Mutations in a minibinder against a Rhodoblastus flavin reductase like protein

The surface covered by the binder, on a flavin reductase like domain-containing protein from Rhodoblastus, consists of a short stretch of strand and the loops around it. It mixes exposed leucines with charged and polar side chains. The structures described here, like every gain or loss in binding, are computed rather than measured.

Target sequence: MIDPKDYRDAMSALASPVHIIATDGKAGPAGLTVTALASVTDSPATLLVCVNRETASAPRFIDNGFFTVNSLAAQDRELSDIFAGRTDEHFEKKFTHGLWKRSVNGQPALLSALACFECKLTEVKDVGTHHIFFGEVLAVARPAAGPSLIYHHRAYGRVGD

Starting binder, 92 residues: SSDEELEKMSIEELFEEADSLMKILKALREEIKKGSSSKKWEYFYKLKKELEKVFEELVRRAFAQGDKEAYKKVKKIFHEFMEIIEEIEKRR

The predicted pose of the binder on its target:
Amino acid sequence: MIDPKDYRDAMSALASPVHIIATDGKAGPAGLTVTALASVTDSPATLLVCVNRETASAPRFIDNGFFTVNSLAAQDRELSDIFAGRTDEHFEKKFTHGLWKRSVNGQPALLSALACFECKLTEVKDVGTHHIFFGEVLAVARPAAGPSLIYHHRAYGRVGD
Amino acid sequence: SSDEELEKMSIEELFEEADSLMKILKALREEIKKGSSSKKWEYFYKLKKELEKVFEELVRRAFAQGDKEAYKKVKKIFHEFMEIIEEIEKRR
Repeated sequence: MIDPKDYRDAMSALASPVHIIATDGKAGPAGLTVTALASVTDSPATLLVCVNRETASAPRFIDNGFFTVNSLAAQDRELSDIFAGRTDEHFEKKFTHGLWKRSVNGQPALLSALACFECKLTEVKDVGTHHIFFGEVLAVARPAAGPSLIYHHRAYGRVGD
Repeated sequence: SSDEELEKMSIEELFEEADSLMKILKALREEIKKGSSSKKWEYFYKLKKELEKVFEELVRRAFAQGDKEAYKKVKKIFHEFMEIIEEIEKRR
């Protein structure tokens, strides 16, 4: 079994788009910065997101059963840091940063997102320390344009000027 | 299309449009307080959608130009918009 540090170091070499996933519903609002996103299939349109099981917001995503994926423009680096924070106090206070409207299904949607995927949570699979959230994509929007915020070598970068 | 019309407006014109639509929204809030109807709700959702498009264009412009002051101004107006929207929607 390989050393987790060696694995994380190798994975840090991958340039990854930065996203914020967001939810609201019976369990209340939550948002979380992630990079572990993948397209699974387009028939039906499905993506996955990996979230640490110990993240305080994870139960809200599961209980609410819906979420958005908001792909960040480079200009939203500060917003990424806010939603990556370890504190979970006052989840609603995080949403005072950035401009968030409500989707048709009542989910938070970022006005500055390069792409916003509105998802129904269809399956949660646990692998070690993480949940895999499978989301069936119900709607998409591309409200903004511009360079993508990237995370590479444990630092922010940008691509697509 | 209305998106094309917004793209042709100056940022100053976009702020004026947002302010004008916000005044209409505030007046509609008072009308809904007096009594709701399907026509008032239909108009509300049309107005909400139009304001969202204006805010999206303002954010797009602020980001493209690196105009932090414009972004702060949009954020202030948008915060007021969201408070009014939430107040109205609680009455449905």

The starting design, which is the initial running best, docks through its third and fourth helices. On helix 3, Glu52 and Glu56 form salt bridges with the target's Lys101, and Phe63 rests against the target's Ala73, Gln75, Asp76 and Ser112. On helix 4, Phe78 lies across the target's Leu99, Trp100, Lys101 and Leu111. All mutations are in the binder.

Glu52 to Asp, Phe55 to Met and Tyr71 to Lys, set against the running best, give far weaker predicted binding. Originally, Glu52 pairs with the target's Lys101, Phe55 grazes its Leu111 and Tyr71 covers its Leu99. The mutant cannot be placed reliably on the target, so its contacts are unknown. A shorter acid and the loss of aromatic rings could each contribute.

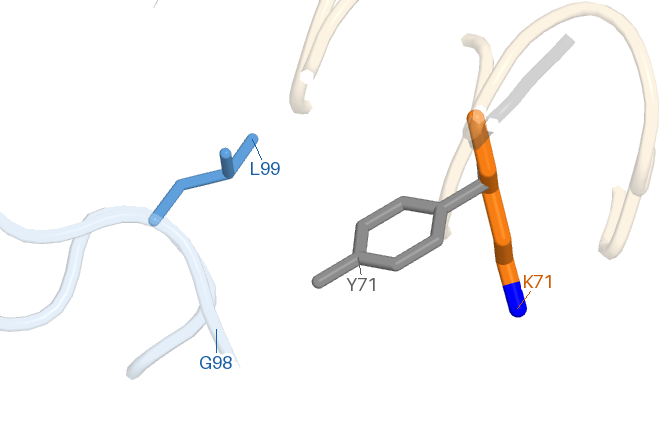
Tyr71 to Lys beside the target's Gly98 and Leu99, with the old side chain in gray, the new one in orange and target residues in blue. Dashes in these pictures mark polar contacts in a single prediction; some don't hold up in repeat predictions, and the text doesn't count them.

If Phe63 to Asn, Phe78 to Lys and Met82 to Leu go ahead, the running best is predicted to remain much the better binder. Again, no dependable bound structure emerges. The phenylalanines supply broad packing, and Met82 leans on the target's Lys101. Replacing the rings with polar groups probably removes much of this support, and Lys78 would bring a positive charge near that lysine.

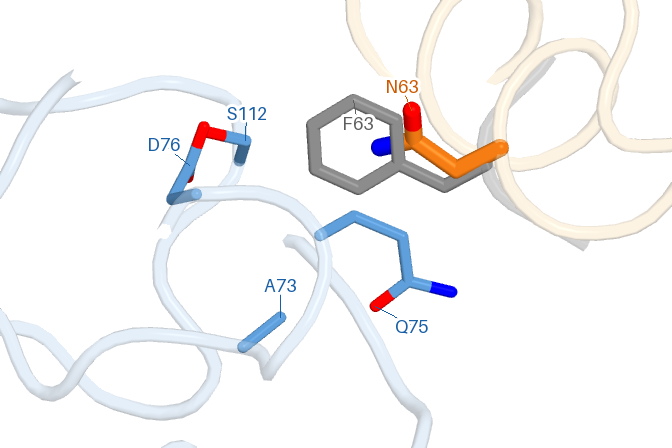
Phe63 to Asn, laid onto the earlier design's pose, with the target's Ala73, Gln75, Asp76 and Ser112.

Predicted binding under Glu42 to Lys, Phe63 to Tyr and Glu86 to Asp is improved. Tyr63 gives up the target's Ala73 but keeps the packing on Gln75, Asp76 and Ser112 and the backbone hydrogen bond to Gln75. It also adds a hydrogen bond to the target's Asp76, a natural partner for a hydroxyl. Positions 42 and 86 make no lasting contact before or after, so tyrosine is the likeliest, though unproven, source of the gain. All three mutations are carried forward.

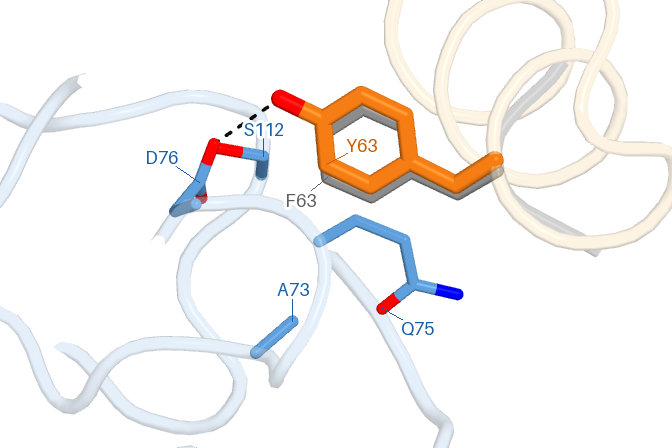
Phe63 to Tyr with the target's Ala73, Gln75, Asp76 and Ser112.

The Asp3 to Arg and Lys90 to Ala mutant is expected to bind more avidly than the running best. Asp3, on helix 1, has no stable partner, whereas the longer arginine hydrogen-bonds to the backbone of the target's Arg142 and Pro143. Position 90 stays out of contact, but the binder's nearby Asp86 gains a salt bridge with the target's Arg102. Either new interaction could help, and this mutant becomes the running best.

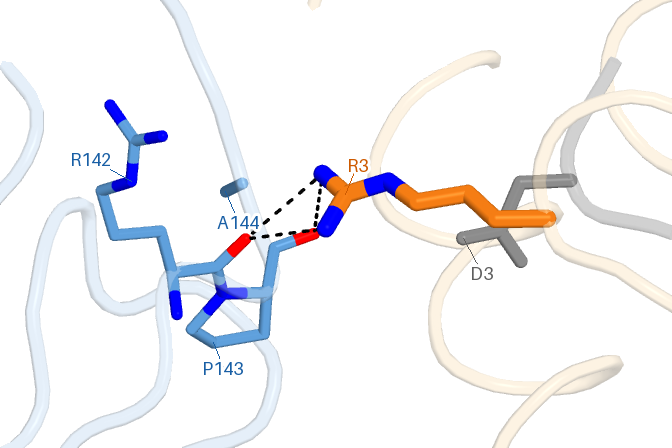
Asp3 to Arg with the target's Arg142, Pro143 and Ala144.

With Met82 to Tyr and Asp86 to Trp, computed affinity decreases sharply. Tyr82 trades the methionine's packing on the target's Lys101 for glancing contact with Trp100 and Arg102, while Trp86 forfeits the Arg102 salt bridge and finds no partner. The binder's Glu52 also loses its salt bridge. These bulky rings seem a poor substitute for a flexible chain and an acid beside a basic strand.

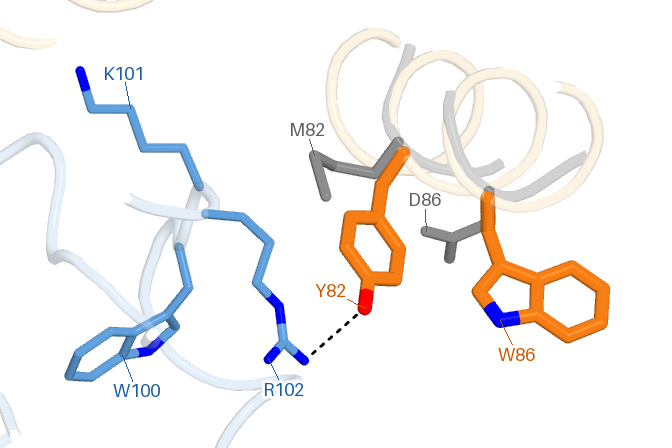
Met82 to Tyr and Asp86 to Trp with the target's Trp100, Lys101 and Arg102.

As long as Phe55 to Leu and Phe78 to Tyr are included, the binder is predicted to fall far short of the running best. Leu55 loses the light contact with the target's Leu111. Tyr78 still packs on the target's Leu99 and Leu111, but now hydrogen-bonds to the Trp100 backbone and leaves Lys101. The binder shifts, and its Glu52 disengages from that lysine. A new hydrogen bond evidently need not pay for disturbed packing.

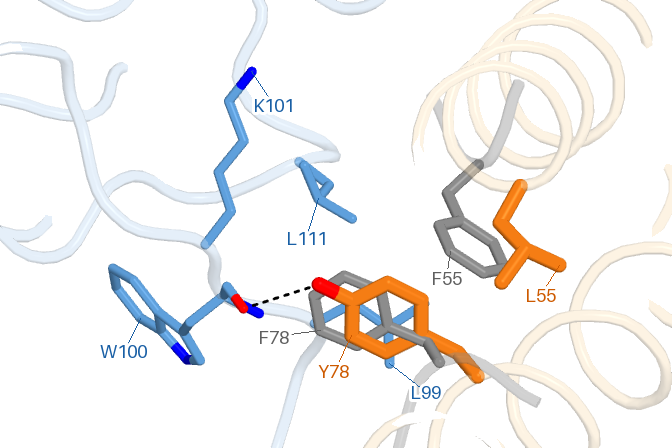
Phe78 to Tyr and Phe55 to Leu with the target's Leu99, Trp100, Lys101 and Leu111.

Compared with the running best, Glu56 to Lys with Asp86 to Lys is much weaker in predicted binding. Lys56 still lies against the target's Leu111 and Pro143 but cannot pair with Lys101, and Lys86 loses the salt bridge to the target's Arg102. Both mutations put positive charge opposite positive charge, a plausible reason for the drop.

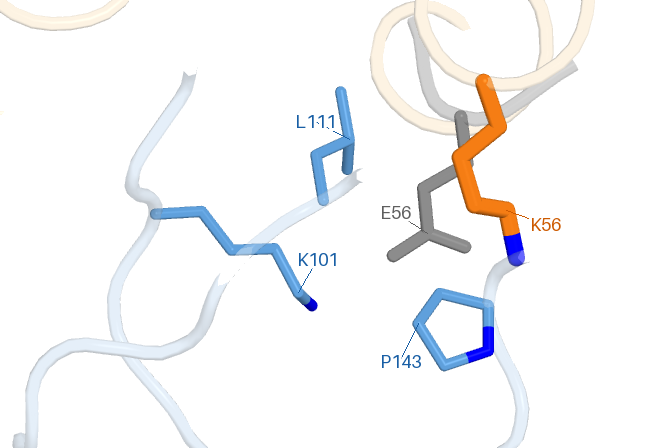
Glu56 to Lys with the target's Lys101, Leu111 and Pro143.

If Glu56 to Val, Val74 to Ile and Lys75 to Ser are adopted, the running best is expected to bind far better than the mutant. Val56 retains the target's Leu111 but loses Pro143 and the Lys101 salt bridge. Ile74, like valine, only brushes the target's Leu99, and Ser75 gives up most of the lysine's packing there. The binder's Val59 also leaves the target's Ser112. Position 56 introduces no repulsion here, suggesting that simply losing the acid and some packing is costly.

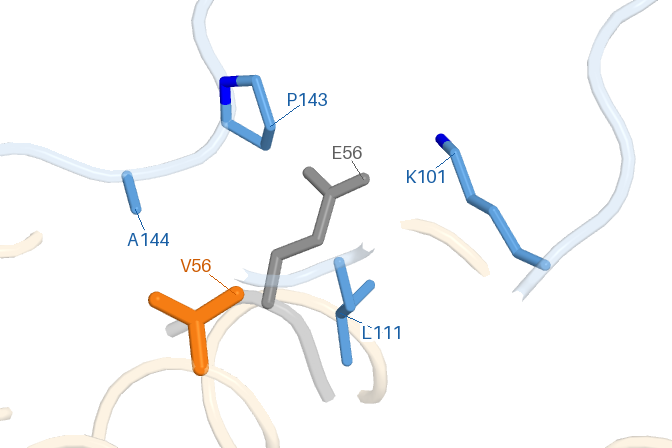
Glu56 to Val with the target's Lys101, Leu111, Pro143 and Ala144.

Modelled binding under Arg60 to Ile and Met82 to Thr is impaired. Ile60 exchanges a hydrogen bond to the backbone of the target's Pro143 for packing on Ala144. The short Thr82 no longer reaches the target's Lys101 and only skims Trp100, and the binder's Asp86 loses its salt bridge. Looser contact along helix 4 may be responsible, though the mutations cannot be separated.

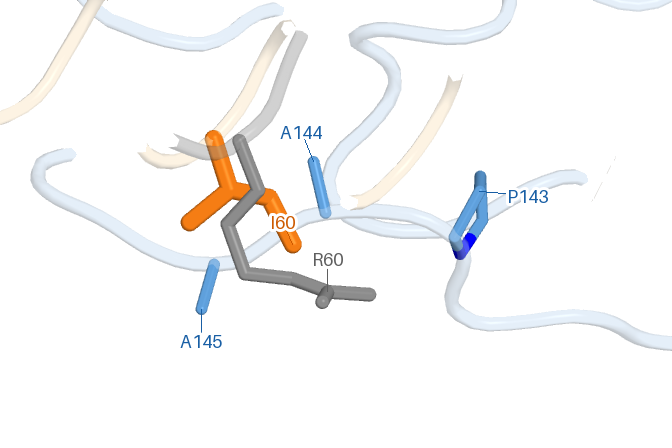
Arg60 to Ile with the target's Pro143, Ala144 and Ala145.

The Lys75 to Phe and Glu89 to Trp mutant is predicted to bind less avidly than the running best. Phe75 packs on the target's Leu99, as the lysine already does. Glu89 forms a salt bridge with the target's Arg102 in the running best, but Trp89 has no stable partner, and the bridge from the binder's Asp86 disappears too. Leaving that arginine without these acids is the likelier cost.

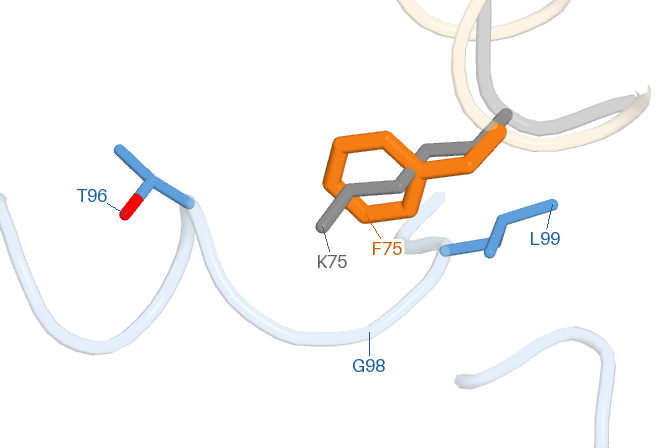
Lys75 to Phe with the target's Thr96, Gly98 and Leu99.

The Glu52 to Asp and Ile85 to Gln variant's computed affinity decreases. Asp52 still touches the target's Lys101 but forms no salt bridge, presumably because it is one carbon shorter. Gln85, like isoleucine, only grazes the target's Arg102. A new hydrogen bond from the binder's Lys48 to that arginine's backbone does not appear to compensate.

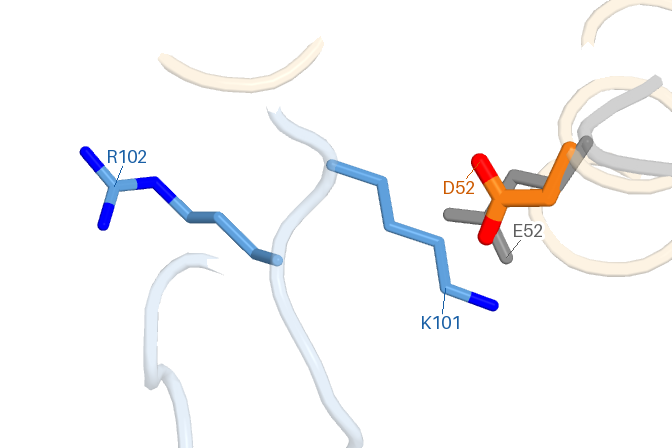
Glu52 to Asp with the target's Lys101 and Arg102.

As long as Glu52 to Trp and Met82 to Gln are present, the binder is expected to underperform the running best by a wide margin. Trp52 packs on the target's Lys101 and Leu111 but offers no counter-charge. Gln82 loses the methionine's hold on that lysine, and the binder's Phe78 comes away from the target's Trp100. Extra nonpolar contact at position 52 apparently cannot offset these losses.

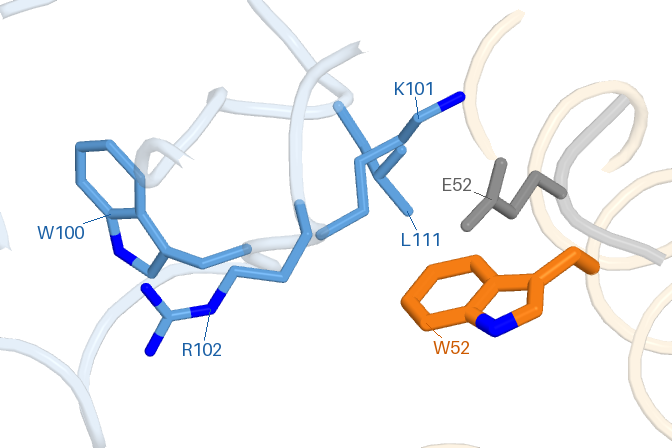
Glu52 to Trp with the target's Trp100, Lys101, Arg102 and Leu111.

Tyr63 to Arg with Val74 to Met, against the running best, is predicted to be far weaker. Arg63 forms a salt bridge with the target's Asp76 and still touches Gln75, but loses the backbone hydrogen bond and the packing on Asp76 and Ser112. Met74 sits more fully on the target's Leu99 than valine does. The result suggests that a ring's fit matters more at position 63 than charge pairing.

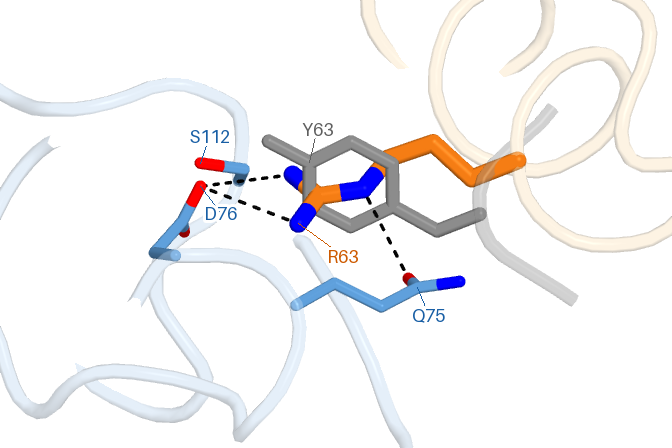
Tyr63 to Arg with the target's Gln75, Asp76 and Ser112.

If Ser36 to Pro and Arg60 to Ala go ahead, the running best is predicted to be outperformed. Position 36, in a loop, has no stable target contact either way. Ala60 drops the hydrogen bond to the target's Pro143, and the binder's Arg3 loses its bond to the target's Arg142. The contacts do not explain the gain, although proline may stiffen the loop and alanine suits a helix. Both mutations are carried forward.

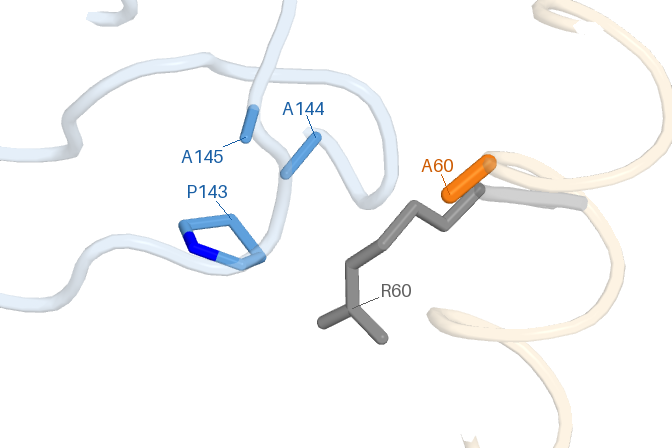
Arg60 to Ala with the target's Pro143, Ala144 and Ala145.

Predicted binding under Glu56 to Ile and Met82 to Trp is severely impaired. Ile56 keeps the packing on the target's Leu111 and Pro143 and adds Ala144, but loses the Lys101 salt bridge. Trp82 rests on that lysine, as methionine does. The binder changes position, and its Tyr63 loses the backbone hydrogen bond to the target's Gln75. The missing charge, the added bulk or both may be the cause.

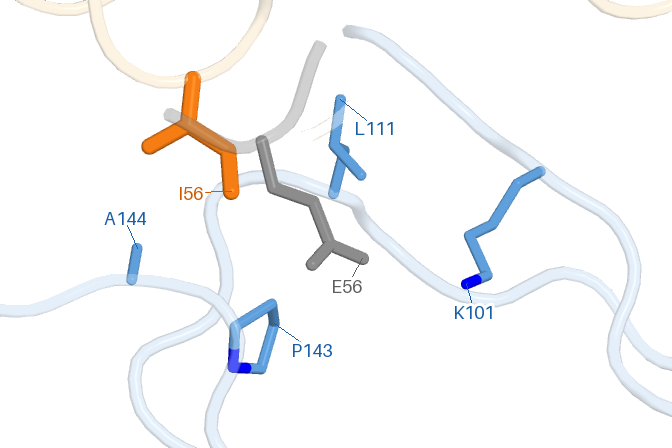
Glu56 to Ile with the target's Lys101, Leu111, Pro143 and Ala144.

The best design overall carries Asp3 to Arg, Ser36 to Pro, Glu42 to Lys, Arg60 to Ala, Phe63 to Tyr, Glu86 to Asp and Lys90 to Ala. It is predicted to bind far better than the start, with a confidently modelled interface.

Final binder: SSREELEKMSIEELFEEADSLMKILKALREEIKKGPSSKKWKYFYKLKKELEKVFEELVARAYAQGDKEAYKKVKKIFHEFMEIIDEIEARR

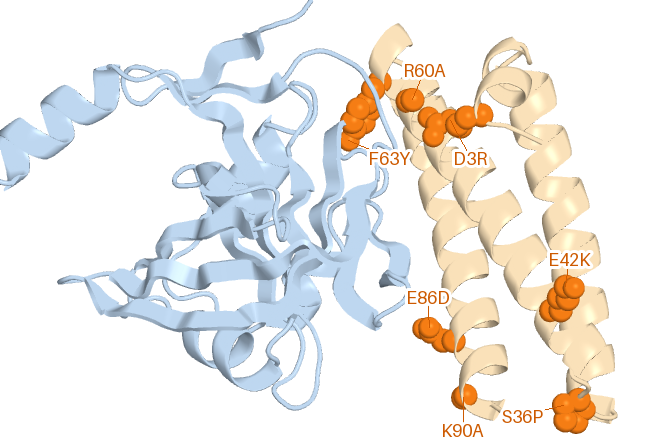
The final complex, with the target in pale blue, the binder in pale orange and side chains that differ from the start as orange spheres.

Since no mutation is tested alone, preferences at individual positions are inferences. The predictions favor acids facing the target's basic strand: glutamates at binder positions 52 and 56 for Lys101, and Asp86 and Glu89 for Arg102. They favor nonpolar packing around the target's Leu99, Lys101 and Leu111, supplied by the binder's Phe78 and Met82 and supported by Tyr71 and the long chain of Lys75. At position 63 they favor tyrosine, which both packs and hydrogen-bonds at the target's Gln75 and Asp76. Near the target's Pro143, arginine at binder position 3 reaches the backbone, while alanine suffices at 60. The predictions argue against shortening, neutralizing or reversing the interface acids, making position 78 polar, replacing Met82, and giving up the ring at 63.